# A helical minibinder against a bacterial DUF1828 protein

The starting design was a 73-residue minibinder that laid two helices against a bacterial DUF1828 domain-containing protein. The structures and the effect of every sequence change were inferred by computation, not measured.

Target sequence: MDRFLNLIKESFDGKIDIYPRREGLFQLILPVFYEDGDMVDVYIRQSPDNKEKIRISDCGMTLMRLSYTYDISSPSGEKIFETILSQNGTLNQDGNLYLESTPELIYQNIMQFIGCQQKICTMRL

Starting binder: SEYEIAYKPLAKIMLQIDKARAELRKVGSGGLARKIRKLIAKLKAERRVAKDRFIDATIDRLAALKAGLVKPN

The predicted pose of the binder on its target:
Amino acid sequence: MDRFLNLIKESFDGKIDIYPRREGLFQLILPVFYEDGDMVDVYIRQSPDNKEKIRISDCGMTLMRLSYTYDISSPSGEKIFETILSQNGTLNQDGNLYLESTPELIYQNIMQFIGCQQKICTMRL
Amino acid sequence: SEYEIAYKPLAKIMLQIDKARAELRKVGSGGLARKIRKLIAKLKAERRVAKDRFIDATIDRLAALKAGLVKPN
């Protein structure tokens, strides 16, 4: 895991911090914010499905932020949500959104995941 | 469930912040605006605590799903 953390820091030119949240799970501290001034919710771990990949996830926060004012279960809501996920290569594990990345593409995929989170949060507007 | 228990307090604070921001936009400036900004700051501090609890509950739920101790929704 330490080599992945070093690669991520190098990929962002040292402009991020990485803090342990739990054993094997780390939070990315990024200067990217939602409209309400809260920092984006991005976590990383070694993929449980492939030890050579990094899993990028949100610990359920993207759907939480959408769901308190928006009925995602409506037919149009579900279709829009699923389209955004598909277009951004993002998966949903019981409300936990995630993306799998090789170390070589980690910058692009972290930024793609953040973009996905932002698109979903705008559904309530 | 632990998810629902953690979700509701966070959702309530998020709605309170949204409402306070809408009121701040109507008021604009002055003593009332300063009071609303202080309320928003207090709510944001409370949100951080509620958010940490929700994230903890989510991490715990995902671990329990992997272990087969609970069913997916």
């Amino acid at each position: 895991m330490d080599r992945f953390l070093n690669l991520i820091k190098e990929s962002f030119d040292g402009k991020i911090d990485i803090y342990p949240r739990r054993e094997g799970l780390f939070q990315l501290i990024l200067p990217v914010f939602y409209e309400d001034g809260d920092m984006v919710d991005v976590y990383i771990r070694q993929s449980p499905d492939n030890k050579e990949k990094i899993r990028i996830s949100d610990c359920g926060m993207t759907l939480m932020r959408l769901s308190y004012t928006y009925d995602i279960s409506s037919p149009s809501g579900e279709k829009i949500f699923e389209t955004i996920l598909s277009q951004n290569g993002t998966l949903n594990q019981d409300g936990n959104l995630y993306l799998e990345s090789t170390p070589e593409l980690i910058y692009q995929n972290i930024m793609q995941f953040i973009g996905c989170q932002q698109k979903i949060c705008t559904m309530r507007l | 469930s632990e998810y629902e228990i953690a979700y509701k307090p966070l959702a309530k604070i998020m709605l309170q912040i949204d409402k306070a921001r809408a009121e701040l936009r109507k008021v604009g400036s002055g003593g009332l605006a300063r009071k609303i900004r202080k309320l928003i700051a207090k709510l944001k501090a409370e949100r951080r605590v509620a958010k940490d609890r929700f994230i903890d509950a989510t991490i715990d739920r995902l671990a329990a799903l992997k272990a087969g101790l609970v069913k997916p929704n």

Binder helix 1 lay along the target's helical M61, M64 and Y68. Helix 2 ran from target M61 across the C59 loop, reaching the strand residues R21 and R22 and the loop around target D94.

Each candidate carried replacements in the binder and was compared with the template, the best design up to that point.

## The central contacts and their neighbours

The first candidate combined T58I and I59P. Binder T58 had hydrogen-bonded to the backbone of target C59, and I59 had rested on target R22, L25 and C59. Predicted binding was weaker. Neither new residue kept a steady contact, and salt bridges to target R22 and D94 disappeared. Proline may have distorted the helix, although its effect was not isolated.

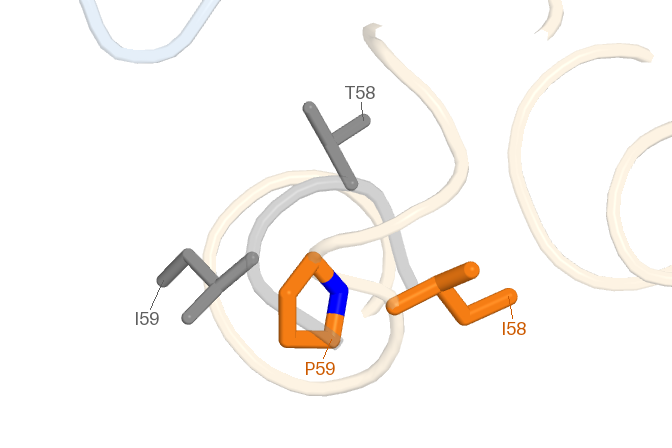
I59P and T58I, with the old binder laid onto the new pose and no target residue near enough to draw; close-ups show old side chains in gray, new ones in orange and target residues in blue. These views use one predicted model apiece and draw its polar contacts as dashes; a bond that most other predictions lack is treated as absent in the text.

L15I and K51R altered a leucine touching target Y68 and a lysine that lay on target M61 and paired with D41. The candidate was predicted to bind worse. Both nonpolar contacts survived, but the D41 salt bridge and binder D18's hydrogen bond to target Y68 were lost. Keeping the charge evidently did not preserve the pairing geometry.

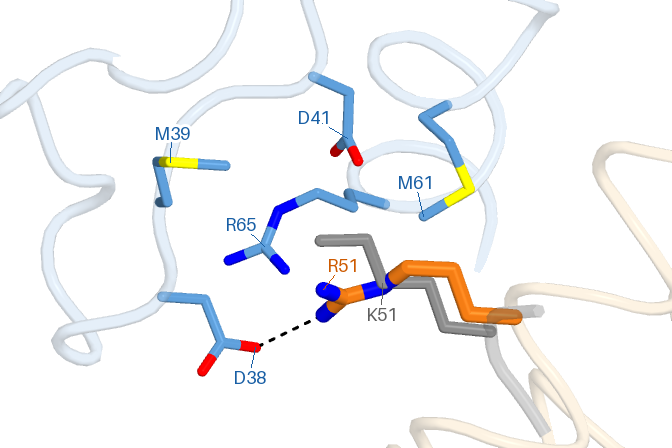
K51R with target D38, M39, D41, M61 and R65.

D52E and I55D changed a residue with a backbone hydrogen bond to target R21 and one nestled against target Y43, C59 and M61. Together they were predicted to destabilize the complex severely. The binder could not be placed reliably, so no new contacts could be read. Burying a charge in that largely nonpolar patch was a plausible cause.

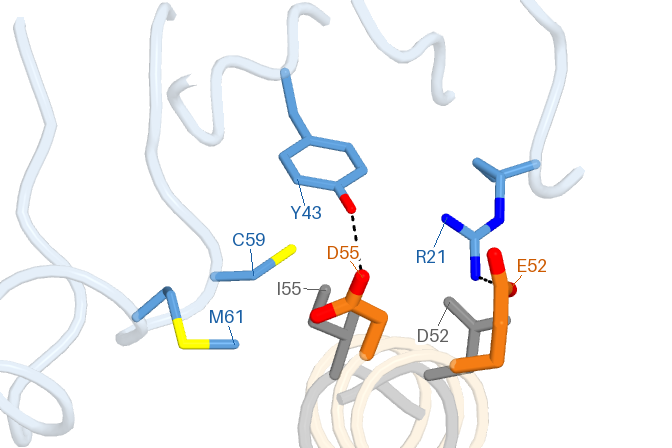
I55D and D52E with target R21, Y43, C59 and M61.

## Helix 1 and the far end of helix 2

Binder M14 had spanned target M64, R65 and Y68, while L62 touched target Q93 and N96. Replacing them with M14N and L62E was expected to reduce affinity. E62 found salt bridges with target R45 and R55, but N14 only grazed target M64. The new ion pairs may not have repaid the lost packing.

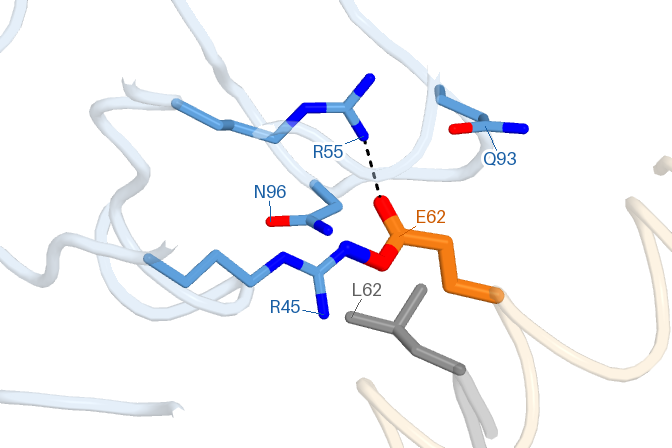
L62E with target R45, R55, Q93 and N96.

D18L replaced an aspartate that lay against target Y68, hydrogen-bonded to it and paired with target R124. This was predicted to weaken binding. Leucine still touched the tyrosine but could make neither polar bond, suggesting that the carboxylate mattered here.

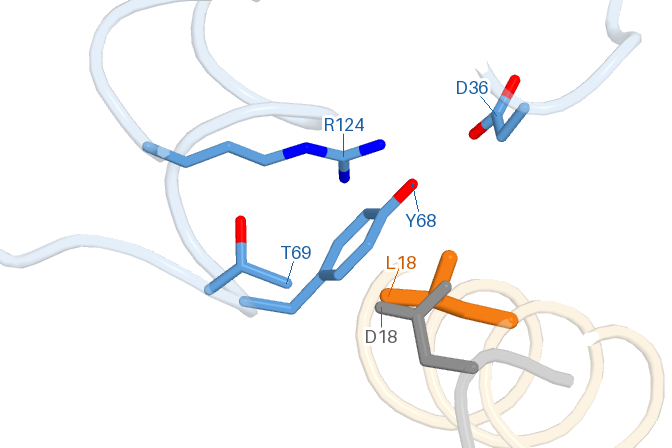
D18L with target D36, Y68, T69 and R124.

L10I and K66E came next. Binder L10 had contacted target M61 and M64, whereas K66 only brushed target P48. Predicted binding was far weaker. E66 rested on P48 and paired with target R45, but I10 no longer reached target M61, and binder D18 lost its bridge to target R124. Branching near the backbone may have unsettled helix 1, though either replacement could have contributed.

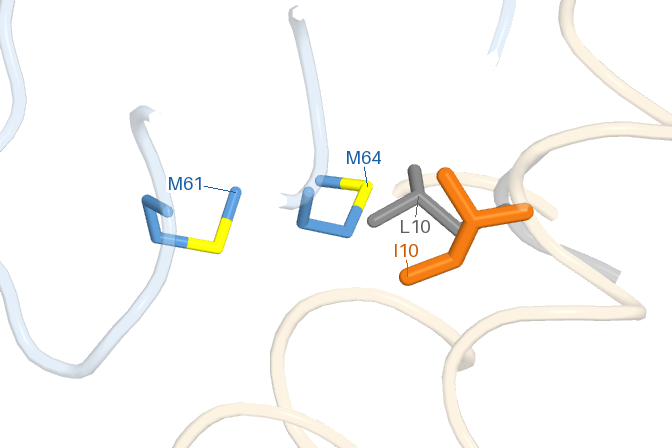
L10I with target M61 and M64.

## Side chains along helix 2

I55F and N73S changed the isoleucine on target Y43, C59 and M61, and the terminal residue whose backbone bonded to target D94. Predicted binding was essentially unchanged. F55 gave up target M61 but reached R21 and L25, while S73 had no lasting contact. The patch seemed able to accommodate a larger nonpolar group.

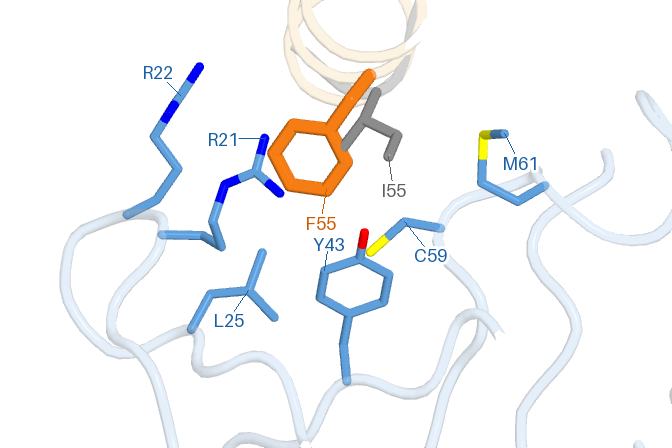
I55F with target R21, R22, L25, Y43, C59 and M61.

I59M acted alone on the residue touching target R22, L25 and C59. It was expected to leave affinity about the same. Methionine kept the first two partners and exchanged C59 for target R45, apparently an even trade.

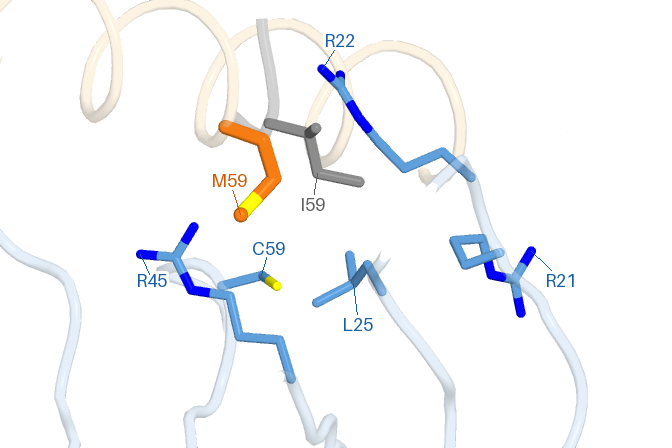
I59M with target R21, R22, L25, R45 and C59.

R47N and L65F replaced an arginine near the like-charged target R65 and a leucine resting on target D94. The candidate was predicted to bind about as well as the template. N47 made no persistent contact, and F65 shifted to target Q93. Removing the apparent repulsion brought no net benefit in this pairing.

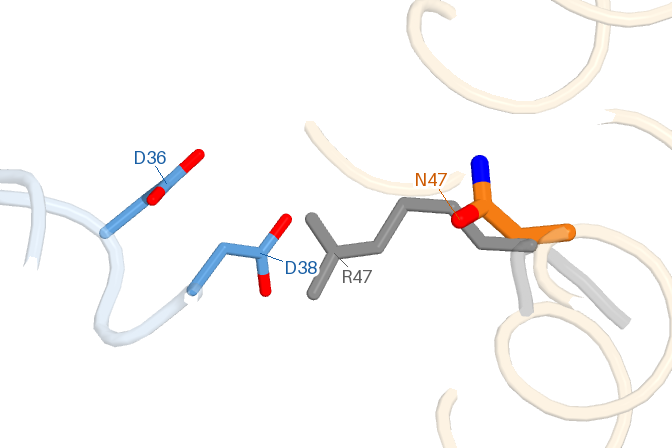
R47N with target D36 and D38.

## The C59 loop and the flanking sites

D52S and T58F changed the residues hydrogen-bonded to target R21 and to the backbone of target C59. This pair was predicted to strengthen binding and became the template. S52 kept its backbone bond to target R21 and added another hydrogen bond to it. F58 gave up the threonine's bond but spread over target C59, G60, G95 and N96. Glycines leave backbone exposed, which may suit a flat ring, but the gain belonged to the pair.

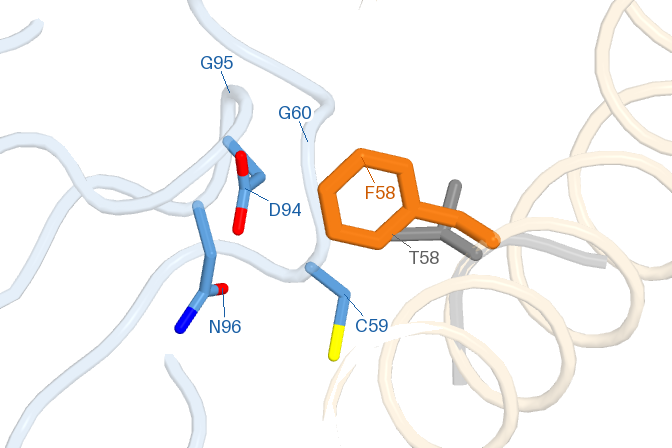
T58F with target C59, G60, D94, G95 and N96.

On this template, S52N and F58D altered the serine bonded to target R21 and the ring covering the glycines. They were predicted to destabilize the complex. N52 retained only the backbone bond, and D58 touched target C59 and hydrogen-bonded to N96 but left both glycines. Either loss, or the cost of shielding a charge from water, could have been responsible.

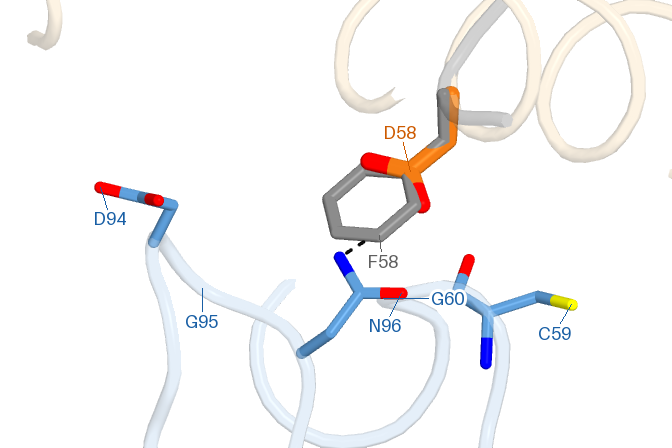
F58D with target C59, G60, D94, G95 and N96.

A11D and K51L replaced an alanine just reaching target M64 and Y68, and the lysine on target M61, now paired with both D38 and D41. A large reduction in affinity was expected. L51 kept M61 but lost both salt bridges. D11 hydrogen-bonded to target Y68, while binder D18 lost its bond to that residue and Y7 its bond to target S67. Both the missing positive charge and a disturbed helix 1 probably counted.

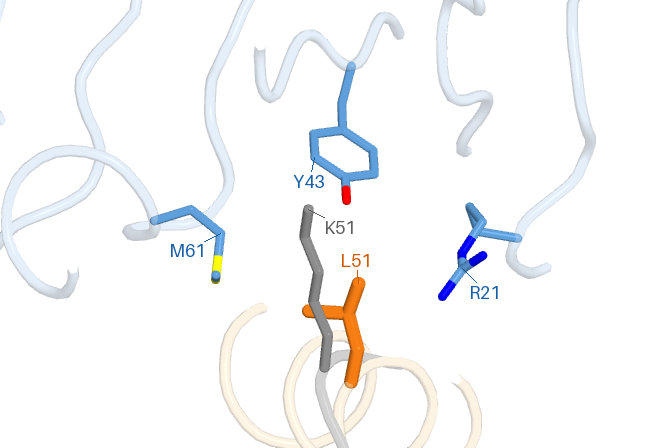
K51L with target R21, Y43 and M61, the old binder laid onto the new pose.

L65F was then tried alone, again replacing the leucine on target D94. Predicted binding hardly moved. The ring found no stable partner, suggesting that the leucine's contact contributed little.

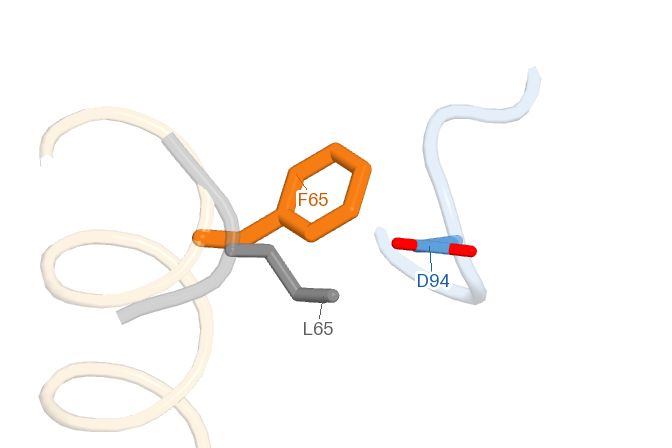
L65F with target D94.

R37E changed a residue with no regular target contact, and F58T removed the ring from target C59, G60, G95 and N96. The pair was predicted neither to strengthen nor to weaken binding appreciably. E37 also lacked a partner, while T58 regained its bond to the C59 backbone. This cast doubt on crediting phenylalanine for the earlier gain, and hinted that S52 mattered.

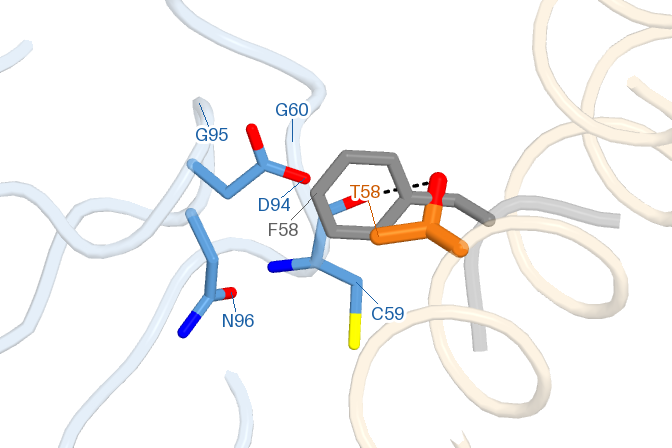
F58T with target C59, G60, D94, G95 and N96.

## Helix 2 and the target's charged residues

K44R replaced a lysine that scarcely reached target D36. It was expected to enhance affinity and was carried into the template. Arginine hydrogen-bonded to the D36 backbone, binder R47 did likewise, and binder K51 settled against target D38. The longer side chain, with its several hydrogen-bond donors, probably helped secure this acidic loop.

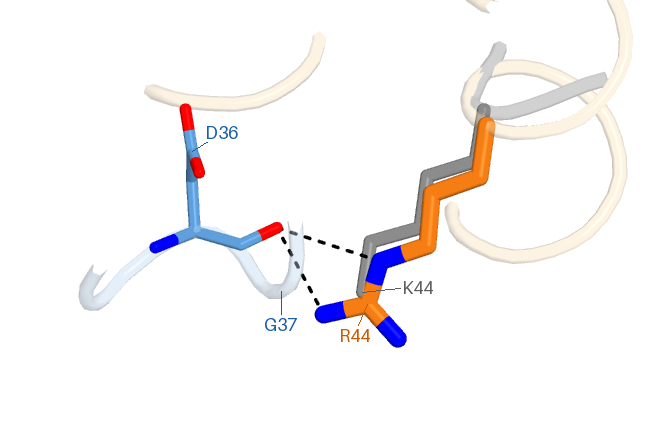
K44R with target D36 and G37.

R61H and L65I changed an arginine that by then had no steady partner and the leucine on target D94. Predicted binding was stronger, and both joined the template. H61 made no consistent contact and I65 stayed on D94, so their own contacts did not explain the gain. Binder N73, however, now lay against target D94 and hydrogen-bonded to it, suggesting a better-seated tail.

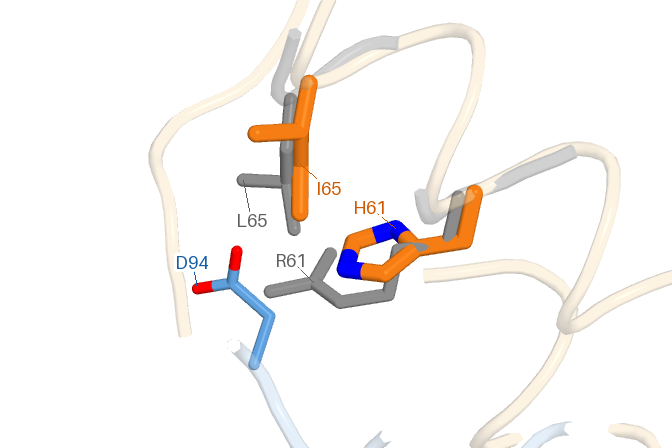
L65I and R61H with target D94.

D56E lengthened an aspartate that paired with target R21 and R22 and made a backbone bond to R22. The predicted stability of the complex was much the same, and the template kept D56. Glutamate preserved all these contacts, perhaps because the flexible arginines could adjust.

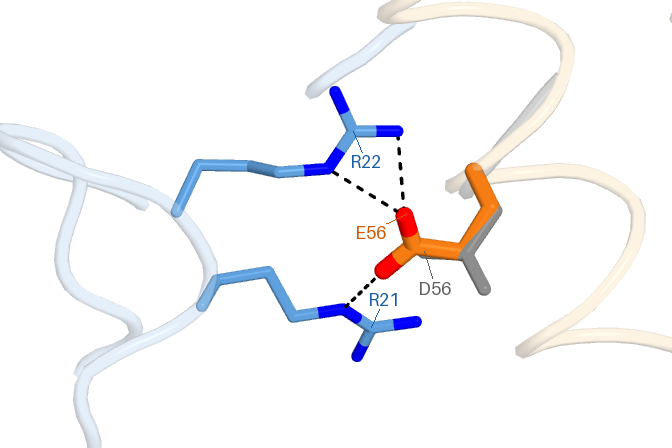
D56E with target R21 and R22.

## The whole interface

The best design carried K44R, D52S, T58F, R61H and L65I. It was predicted to bind far better than the starting design, with a confidently modelled interface.

Final binder: SEYEIAYKPLAKIMLQIDKARAELRKVGSGGLARKIRKLIAKLRAERRVAKSRFIDAFIDHLAAIKAGLVKPN

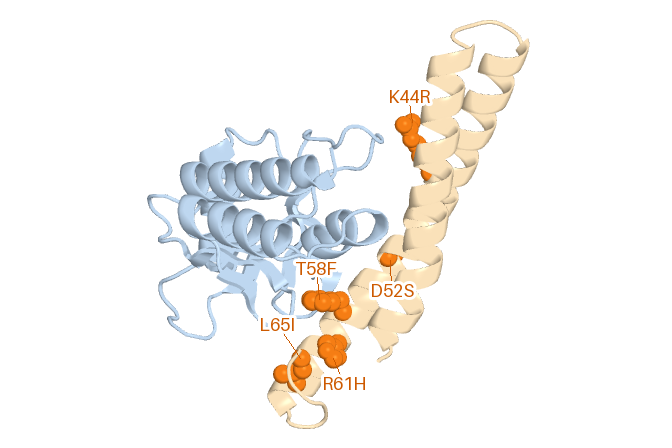
The final complex, with the target in pale blue, the binder in pale orange and side chains that differ from the start as orange spheres.

The predictions favored a nonpolar centre. Binder L10, M14 and F54 covered the target's methionines, with Y7 and L15 beside them on target Y68. Position 55 accepted isoleucine or phenylalanine, and position 59 isoleucine or methionine. Position 58 accommodated phenylalanine or threonine.

Around that centre, they favored specific polar partners: binder D18 for target Y68 and R124, R44 and K51 for the target's acidic loop, and S52 with an acidic residue at 56 for target R21 and R22. Near target D94, H61 and I65 were favored as a pair.

The clearest thing to avoid was a nonpolar residue at binder position 18. Evidence from paired replacements also argued against aspartate at 11, 55 or 58, proline at 59, isoleucine at 10, asparagine at 14 and giving up lysine at 51. New salt bridges from binder positions 62 and 66 did not make up for predicted losses in those candidates.